Nanobody designs against the Chloroflexota ribonuclease P protein component

The starting design is a 120-residue nanobody that the prediction cannot place reliably on its target, the ribonuclease P protein component from Chloroflexota. Every structure and change in binding here is computed, not measured.

Target: MNGSAIGVGKAERLKKSSDFRVVLQKGRFWADDLMGIRARPNAQGITRIGLITSKKIGKAVVRNRVKRLLREASKPLPIAPGWDIVIIARQAAAEAPYREIEACLRKLLKRANLLGEDG

Starting nanobody: QVKLQQSGGGLVQPGGSLRLSCAASESILMADTMGWYRQAPGNQRELVATIKSSGKTKYADSVKGRFTISRDNAKNTVYLQMNNLEPGDTAVYYCNLEYDYADRLTLDYWGQGTQVTVSS

Modelled complex:
């Protein structure tokens, strides 16, 4: 485990390309208009979240803005521990306001049964 | 992992028609490109047709005007309608889903293959 290990109840960043590939290939999939998620159990016991965008979303500035919004939307959510989750922003997310991004992420995580006690 | 189940192949006389189907085990809403490829014995696998998420299509010259690719997102299925079949179309046909993510991450998935034989 790299130096990003943290305690129970706080998600880490999924960083390695090989870890992204495993989740994208083997994870279960849920999607809506703004984004999709892929998720699978991990052995680390701490949930790790990767953020990726479609190239169609726009230039790097737009992609980075969307990733920031997704990071902020995911922080307060009571995400179940022990999962590798990749959030995949679709083209429509490029101009979506934070409120819509947050609502979509919450809905997908609930459909996936990945929200914890109050989820 | 995405699983692709193909159907619809078989034996047909020259001039006949077949429709190939490729059903995905999960939503195809995020697939960037879907396509059909074919491989005759002794040859390399070659592109037949693709359809992008935008609906834009592309066809190999040898099938243009005879084959039509389409997708049904509600059924998570891609189709290849093959009309006016010729003996040269005899091959195993494979469907493909391709996801092209940012950061040079491209993943693709292949169906099991469906034999199409055009013979009198």

Numbering is sequential along each chain, not by an antibody scheme. Residues are the binder's unless identified as the target's. Each mutant is built on and compared with the current lead, initially the starting design.

1. As long as A102W+L107E is included, the binder is predicted to underperform the current lead. CDR3 gains a bulky ring and trades a leucine for an acid. Neither design has a dependable pose, so contacts cannot explain the loss.

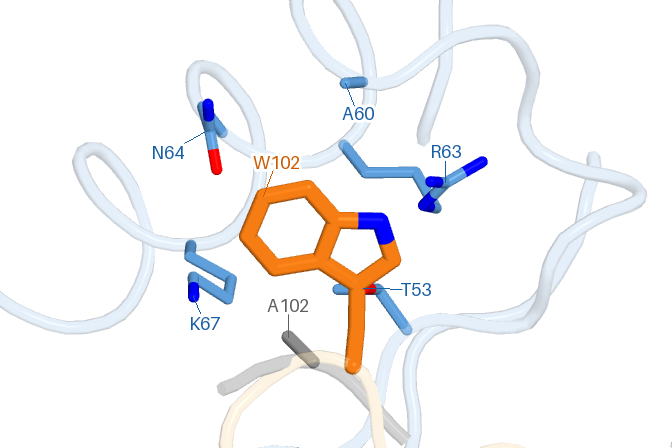
A102W near target T53, R63 and N64, with the old binder laid onto the new pose, the old side chain gray, the new one orange and target residues blue. In every panel, a dashed line is a polar contact in that particular model; only those that persist from model to model count as bonds in the text.

2. Predicted affinity after Y99R+D100G+Y101L+Y109W: reduced. CDR3 loses three tyrosines and an acid, and the binder's position remains uncertain. The starting design stays in the lead.

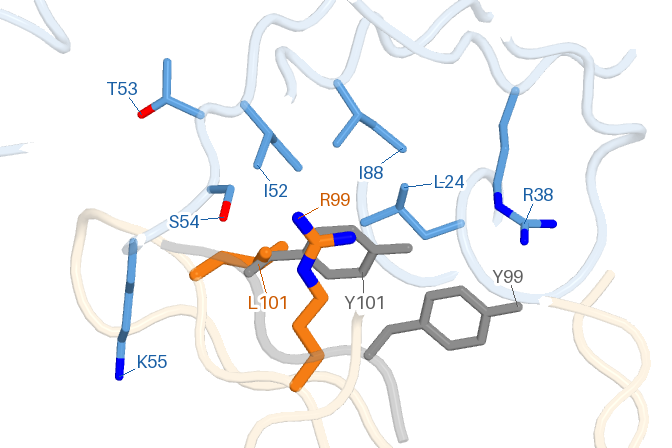
Y101L and Y99R, with target L24, R38, I52 and I88.

3. Should M30F+L105I be made, recognition of the target is expected to improve. A credible pose emerges, with F30 in CDR1 resting against target F29, A31, G36, I88 and R90, and I105 in CDR3 against target F20, R21 and I52. A rigid ring and a branched aliphatic chain plausibly suit these largely nonpolar patches, though their contributions cannot be separated. This mutant becomes the current lead.

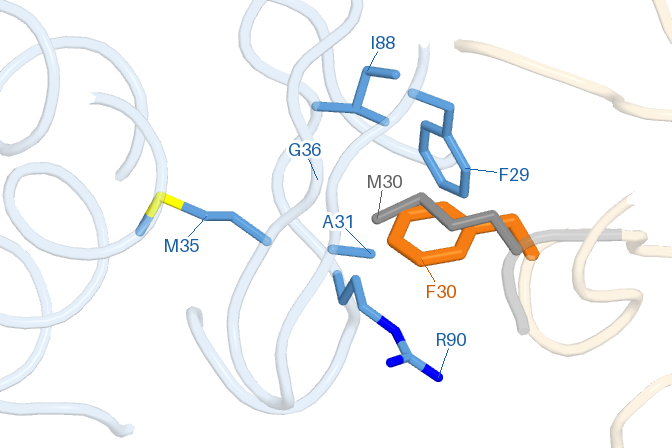
M30F, with target F29, A31, G36, I88 and R90.

4. Binding is evaluated for D32T+Y101L, which is predicted to hurt it badly. In the lead, D32 in CDR1 forms a salt bridge with target K56, and Y101 lies against target L24, I52 and I88. Threonine lacks the charge and leucine the broad ring; either loss could explain why the pose becomes uncertain.

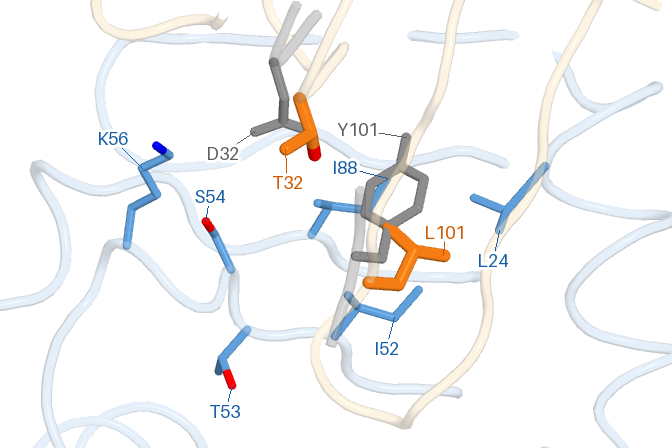
Y101L and D32T, with target L24, I52, K56 and I88.

5. F30T+A31N+S53I+Y101V renders the binder far less potent in the prediction. Both interface rings shrink, A31 changes where it grazes target K56, and CDR2 loses the S53 hydroxyl, a likely source of its hydrogen bond to that lysine. No reliable pose remains.

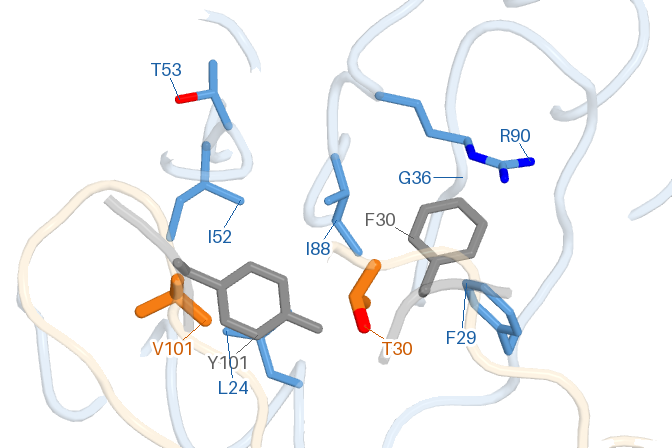
F30T and Y101V, laid onto the earlier pose, with target L24, F29, I52 and I88.

6. With L29I+F30S+A31G included, the binder is expected to underperform the current lead. L29 and A31 only brush target R90 and K56, respectively, so losing the extensively packed F30 ring is the likeliest reason the binder no longer docks convincingly.

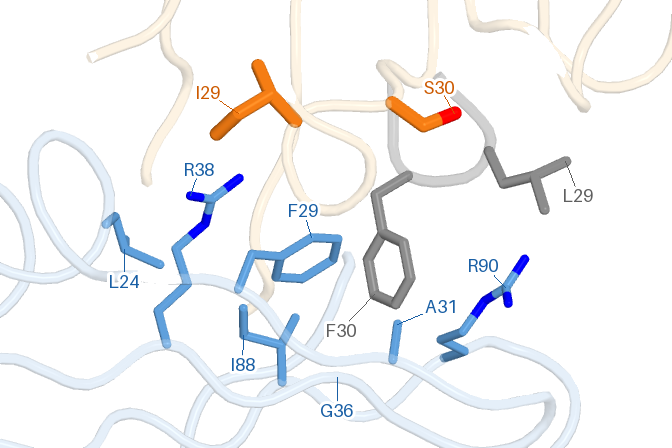
F30S and L29I, laid onto the earlier pose, with target F29, A31, I88 and R90.

7. Computed affinity after Y101D+I105K+T106Q: greatly reduced. Charges replace the side chains that cover target F20, L24, I52 and I88, where burial would probably be costly. The pose is no longer dependable, leaving the fate of T106's backbone hydrogen bond to target R21 unknown.

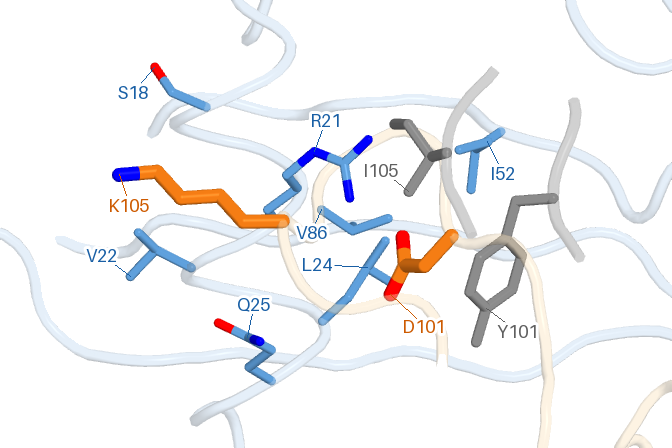
Y101D and I105K, laid onto the earlier pose, with target R21, L24 and I52.

8. Should T106K be made, predicted recognition improves. The backbone hydrogen bond from this CDR3 position to target R21 gives way to a glancing contact, and F30 loses touch with target I88. These changes do not explain the gain, but T106K joins the lead.

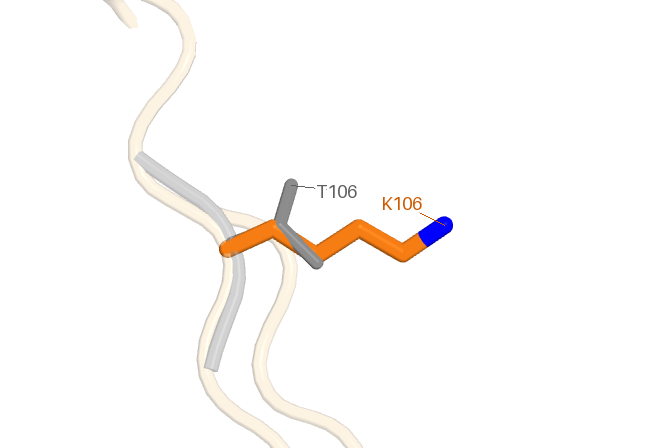
T106K, with no target residue close enough to draw.

9. Binding is evaluated for D108E, which neither helps nor hurts appreciably in the prediction. Neither acid makes lasting contact with the target from this CDR3 position, consistent with the extra length mattering little. The lead keeps D108.

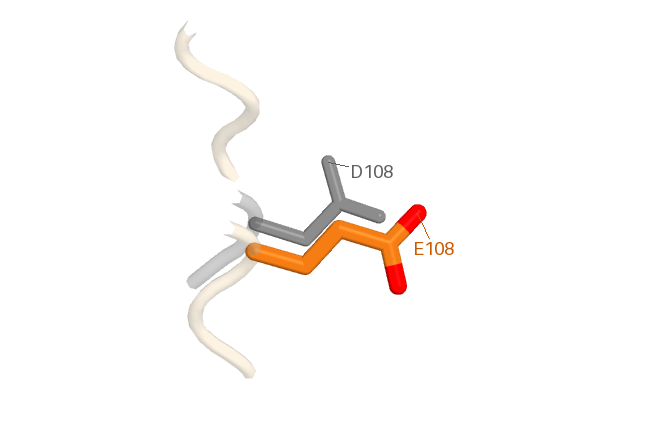
D108E, with no target residue near enough to show.

10. F30I+Y99I+I105N is predicted to make the binder much less potent. It removes the ring lying across target F29, A31, M35, G36 and R90, and puts a polar amide where I105 meets target F20 and I52. Y99 only skims target R38, so the other two mutations more plausibly account for the unresolved pose.

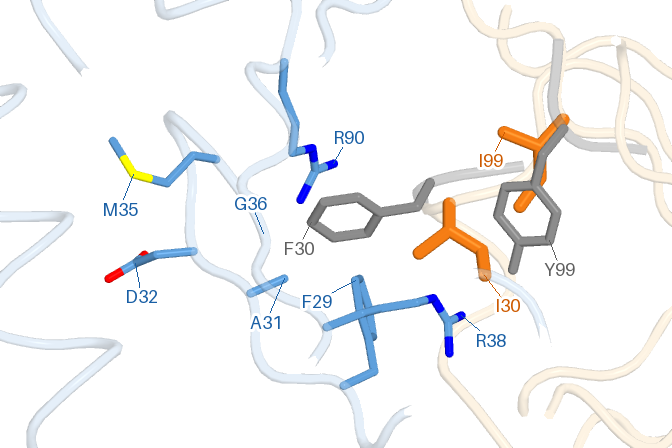
F30I and Y99I, with target F29, M35, R38 and R90.

11. As long as E26D+F30L+Y99F+Y101F is included, the binder is expected to fall far behind the current lead. E26 in CDR1 leans on target F29 and forms a salt bridge with target R38, which a shorter aspartate may not reach. F30 also loses its ring and both tyrosines their hydroxyls. Together, these modest chemical changes leave no trustworthy pose.

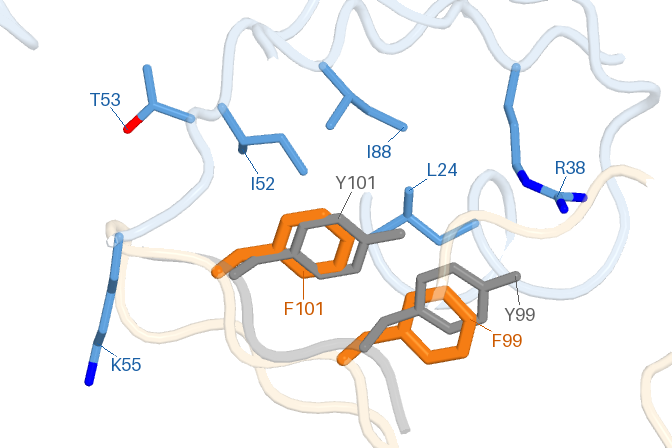
Y101F and Y99F, with target L24, R38, I52 and I88.

12. Modelled affinity after F30I+I105F: reduced. The binder still docks, with I30 touching target F29, I88 and R90 but missing target A31, M35 and G36. F105 keeps target F20 and I52 and exchanges target R21 for S17 and L24. S27 now meets target F29 and Y101 hydrogen-bonds to target R38, but D100 loses its salt bridge to target K55 and A102 its backbone bond to target T53. Those losses may outweigh the gains.

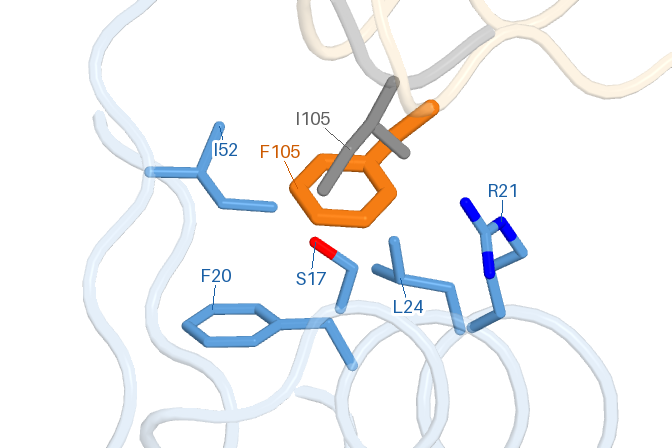
I105F, with target S17, F20, R21, L24 and I52.

13. Should M34E+A102T+R104A be made, recognition is predicted to improve. Position 34 in CDR1 stays off the interface, and T102 trades the backbone bond with target T53 for light contact with target I52. A104 retains the backbone hydrogen bond to target R21, which evidently needs no arginine. L29 settles against target R90, F30 regains target I88, and D103 leaves target K67 to replace D100 as the salt-bridge partner of target K55. Less positive charge may suit this basic target, though no mutation is isolated. All three enter the lead.

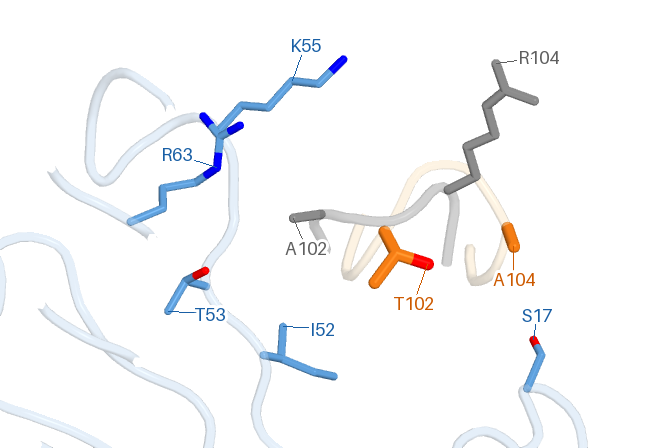
A102T and R104A, with target S17, I52, T53 and K55.

14. Binding is evaluated for A31V+K56R+D103P+D108E, which is predicted to help. None of the new residues contacts the target steadily: position 31 stops grazing target K56, and P103 gives up the salt bridge to target K55. Meanwhile S53 regains its hydrogen bond to target K56. Proline might stiffen CDR3 usefully, but the contacts explain little. All four mutations are carried forward.

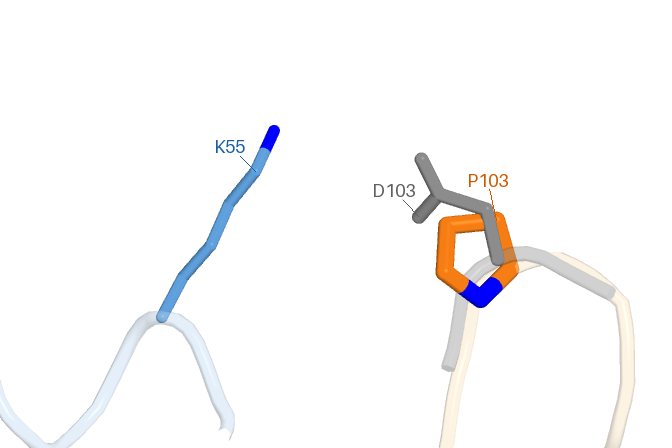
D103P, with target K55.

15. Y99I+I105G+L107V renders the binder far less potent, by prediction. In the lead, I105 now sits against target F20 and L24, and L107 against target L24 and Q25, while Y99 has only marginal contact with target R38. Glycine and valine probably leave the target helix poorly covered, and the pose becomes doubtful.

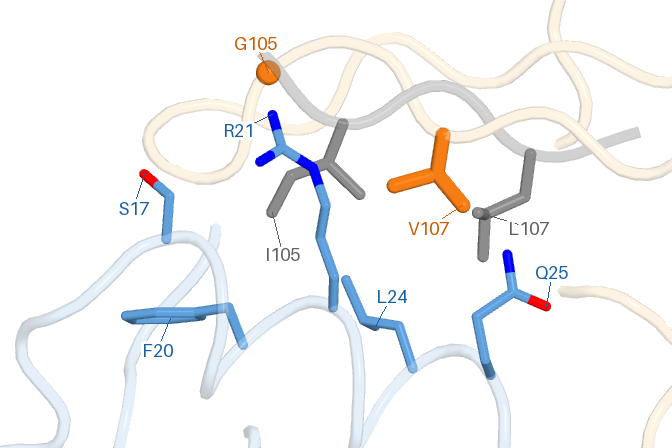
L107V and I105G, with target F20, R21, L24 and Q25.

16. With Y101V+I105W included, the binder is expected to trail the current lead by a wide margin. Valine may be too small to span target L24, I52 and I88, and tryptophan too large beside target F20 and L24. Although both are hydrophobic, no convincing pose results.

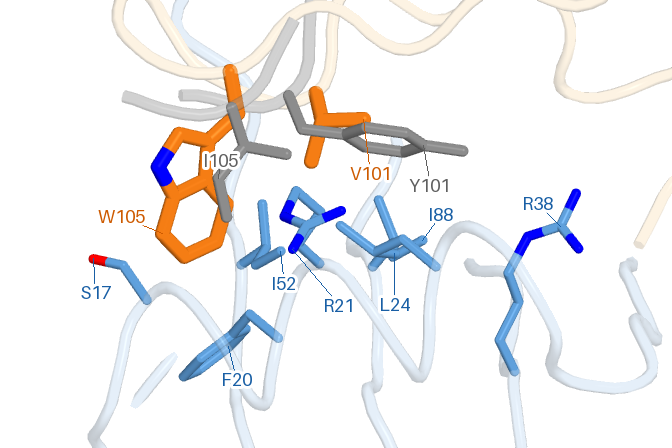
I105W and Y101V, with target F20, L24, I52 and I88.

17. Predicted affinity after F30Q+D32M+Y101S+A104G: sharply reduced. Polar side chains replace both interface rings, and methionine cannot form the salt bridge with target K56. Glycine may also loosen the backbone that bonds to target R21. The binder can no longer be placed with confidence.

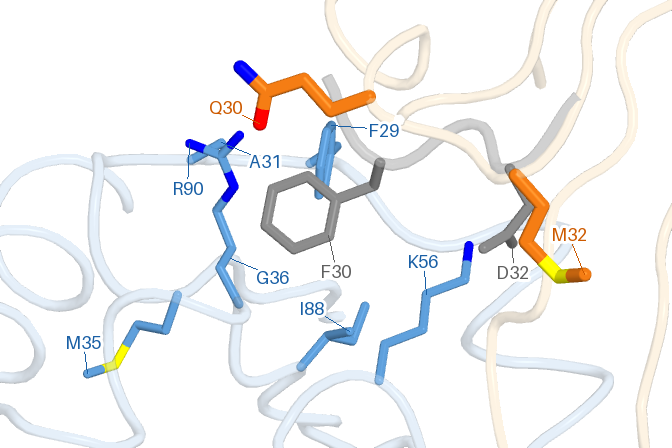
F30Q and D32M, laid onto the earlier pose, with target F29, K56, I88 and R90.

18. Should Y109L be made, recognition is expected to deteriorate. Y109 in CDR3 lightly touches target L24 and Q25, whereas leucine makes no lasting contact. Framework Q1 loses its backbone hydrogen bond to target Q25, and I105 shifts from target L24 toward S17. The tyrosine may therefore help position its neighbours.

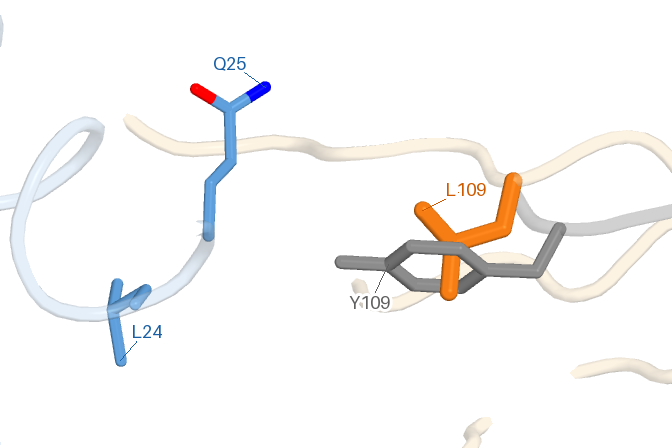
Y109L, with target L24 and Q25.

19. Binding is evaluated for L29I+F30I, which hurts it severely in the prediction. L29 only brushes target R90, while F30 covers target F29, A31, M35, G36, I88 and R90. The pose becomes unreliable. Since I30 can dock in mutant 12, the adjacent L29I or the other differences between these designs probably contribute.

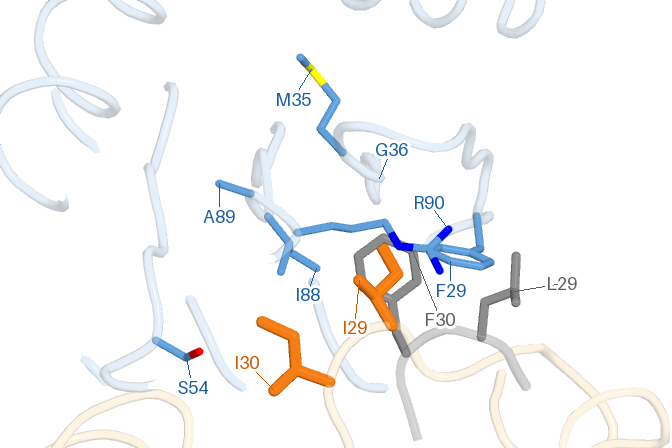
F30I and L29I, with target F29, M35, I88 and R90.

The best design is mutant 14, which carries M30F+A31V+M34E+K56R+A102T+D103P+R104A+L105I+T106K+D108E. It is predicted to bind far better than the starting design, with moderate confidence in its interface.

Final nanobody: QVKLQQSGGGLVQPGGSLRLSCAASESILFVDTEGWYRQAPGNQRELVATIKSSGRTKYADSVKGRFTISRDNAKNTVYLQMNNLEPGDTAVYYCNLEYDYTPAIKLEYWGQGTQVTVSS

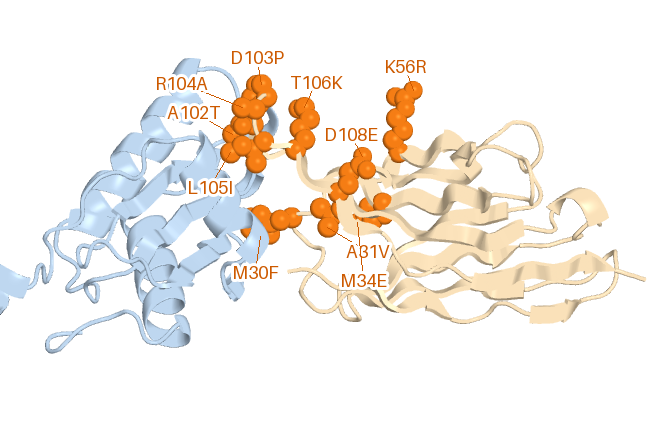
The final complex, with the target pale blue, the binder pale orange and side chains that differ from the start as orange spheres.

The predictions favor hydrophobic coverage of the target's sheet and neighbouring helix. They prefer phenylalanine at binder position 30, against the patch around target F29, M35 and I88, and tyrosine at 101, across target L24, I52 and I88. Medium-sized aliphatic chains suit 105 and 107, along target F20, L24 and Q25, with Y109 alongside.

Around this core, they favor acids facing the target's basic residues: E26 with target R38, and D32 with target K56, which also bonds to S53. Backbone hydrogen bonds join A104 to target R21 and Q1 to target Q25.

The predictions argue against replacing the rings at 30, 101 or 109, neutralizing D32, or making 105 polar, tiny or much bulkier. Apart from Y109, these warnings rest on combined mutations, so the individual preferences remain inferences.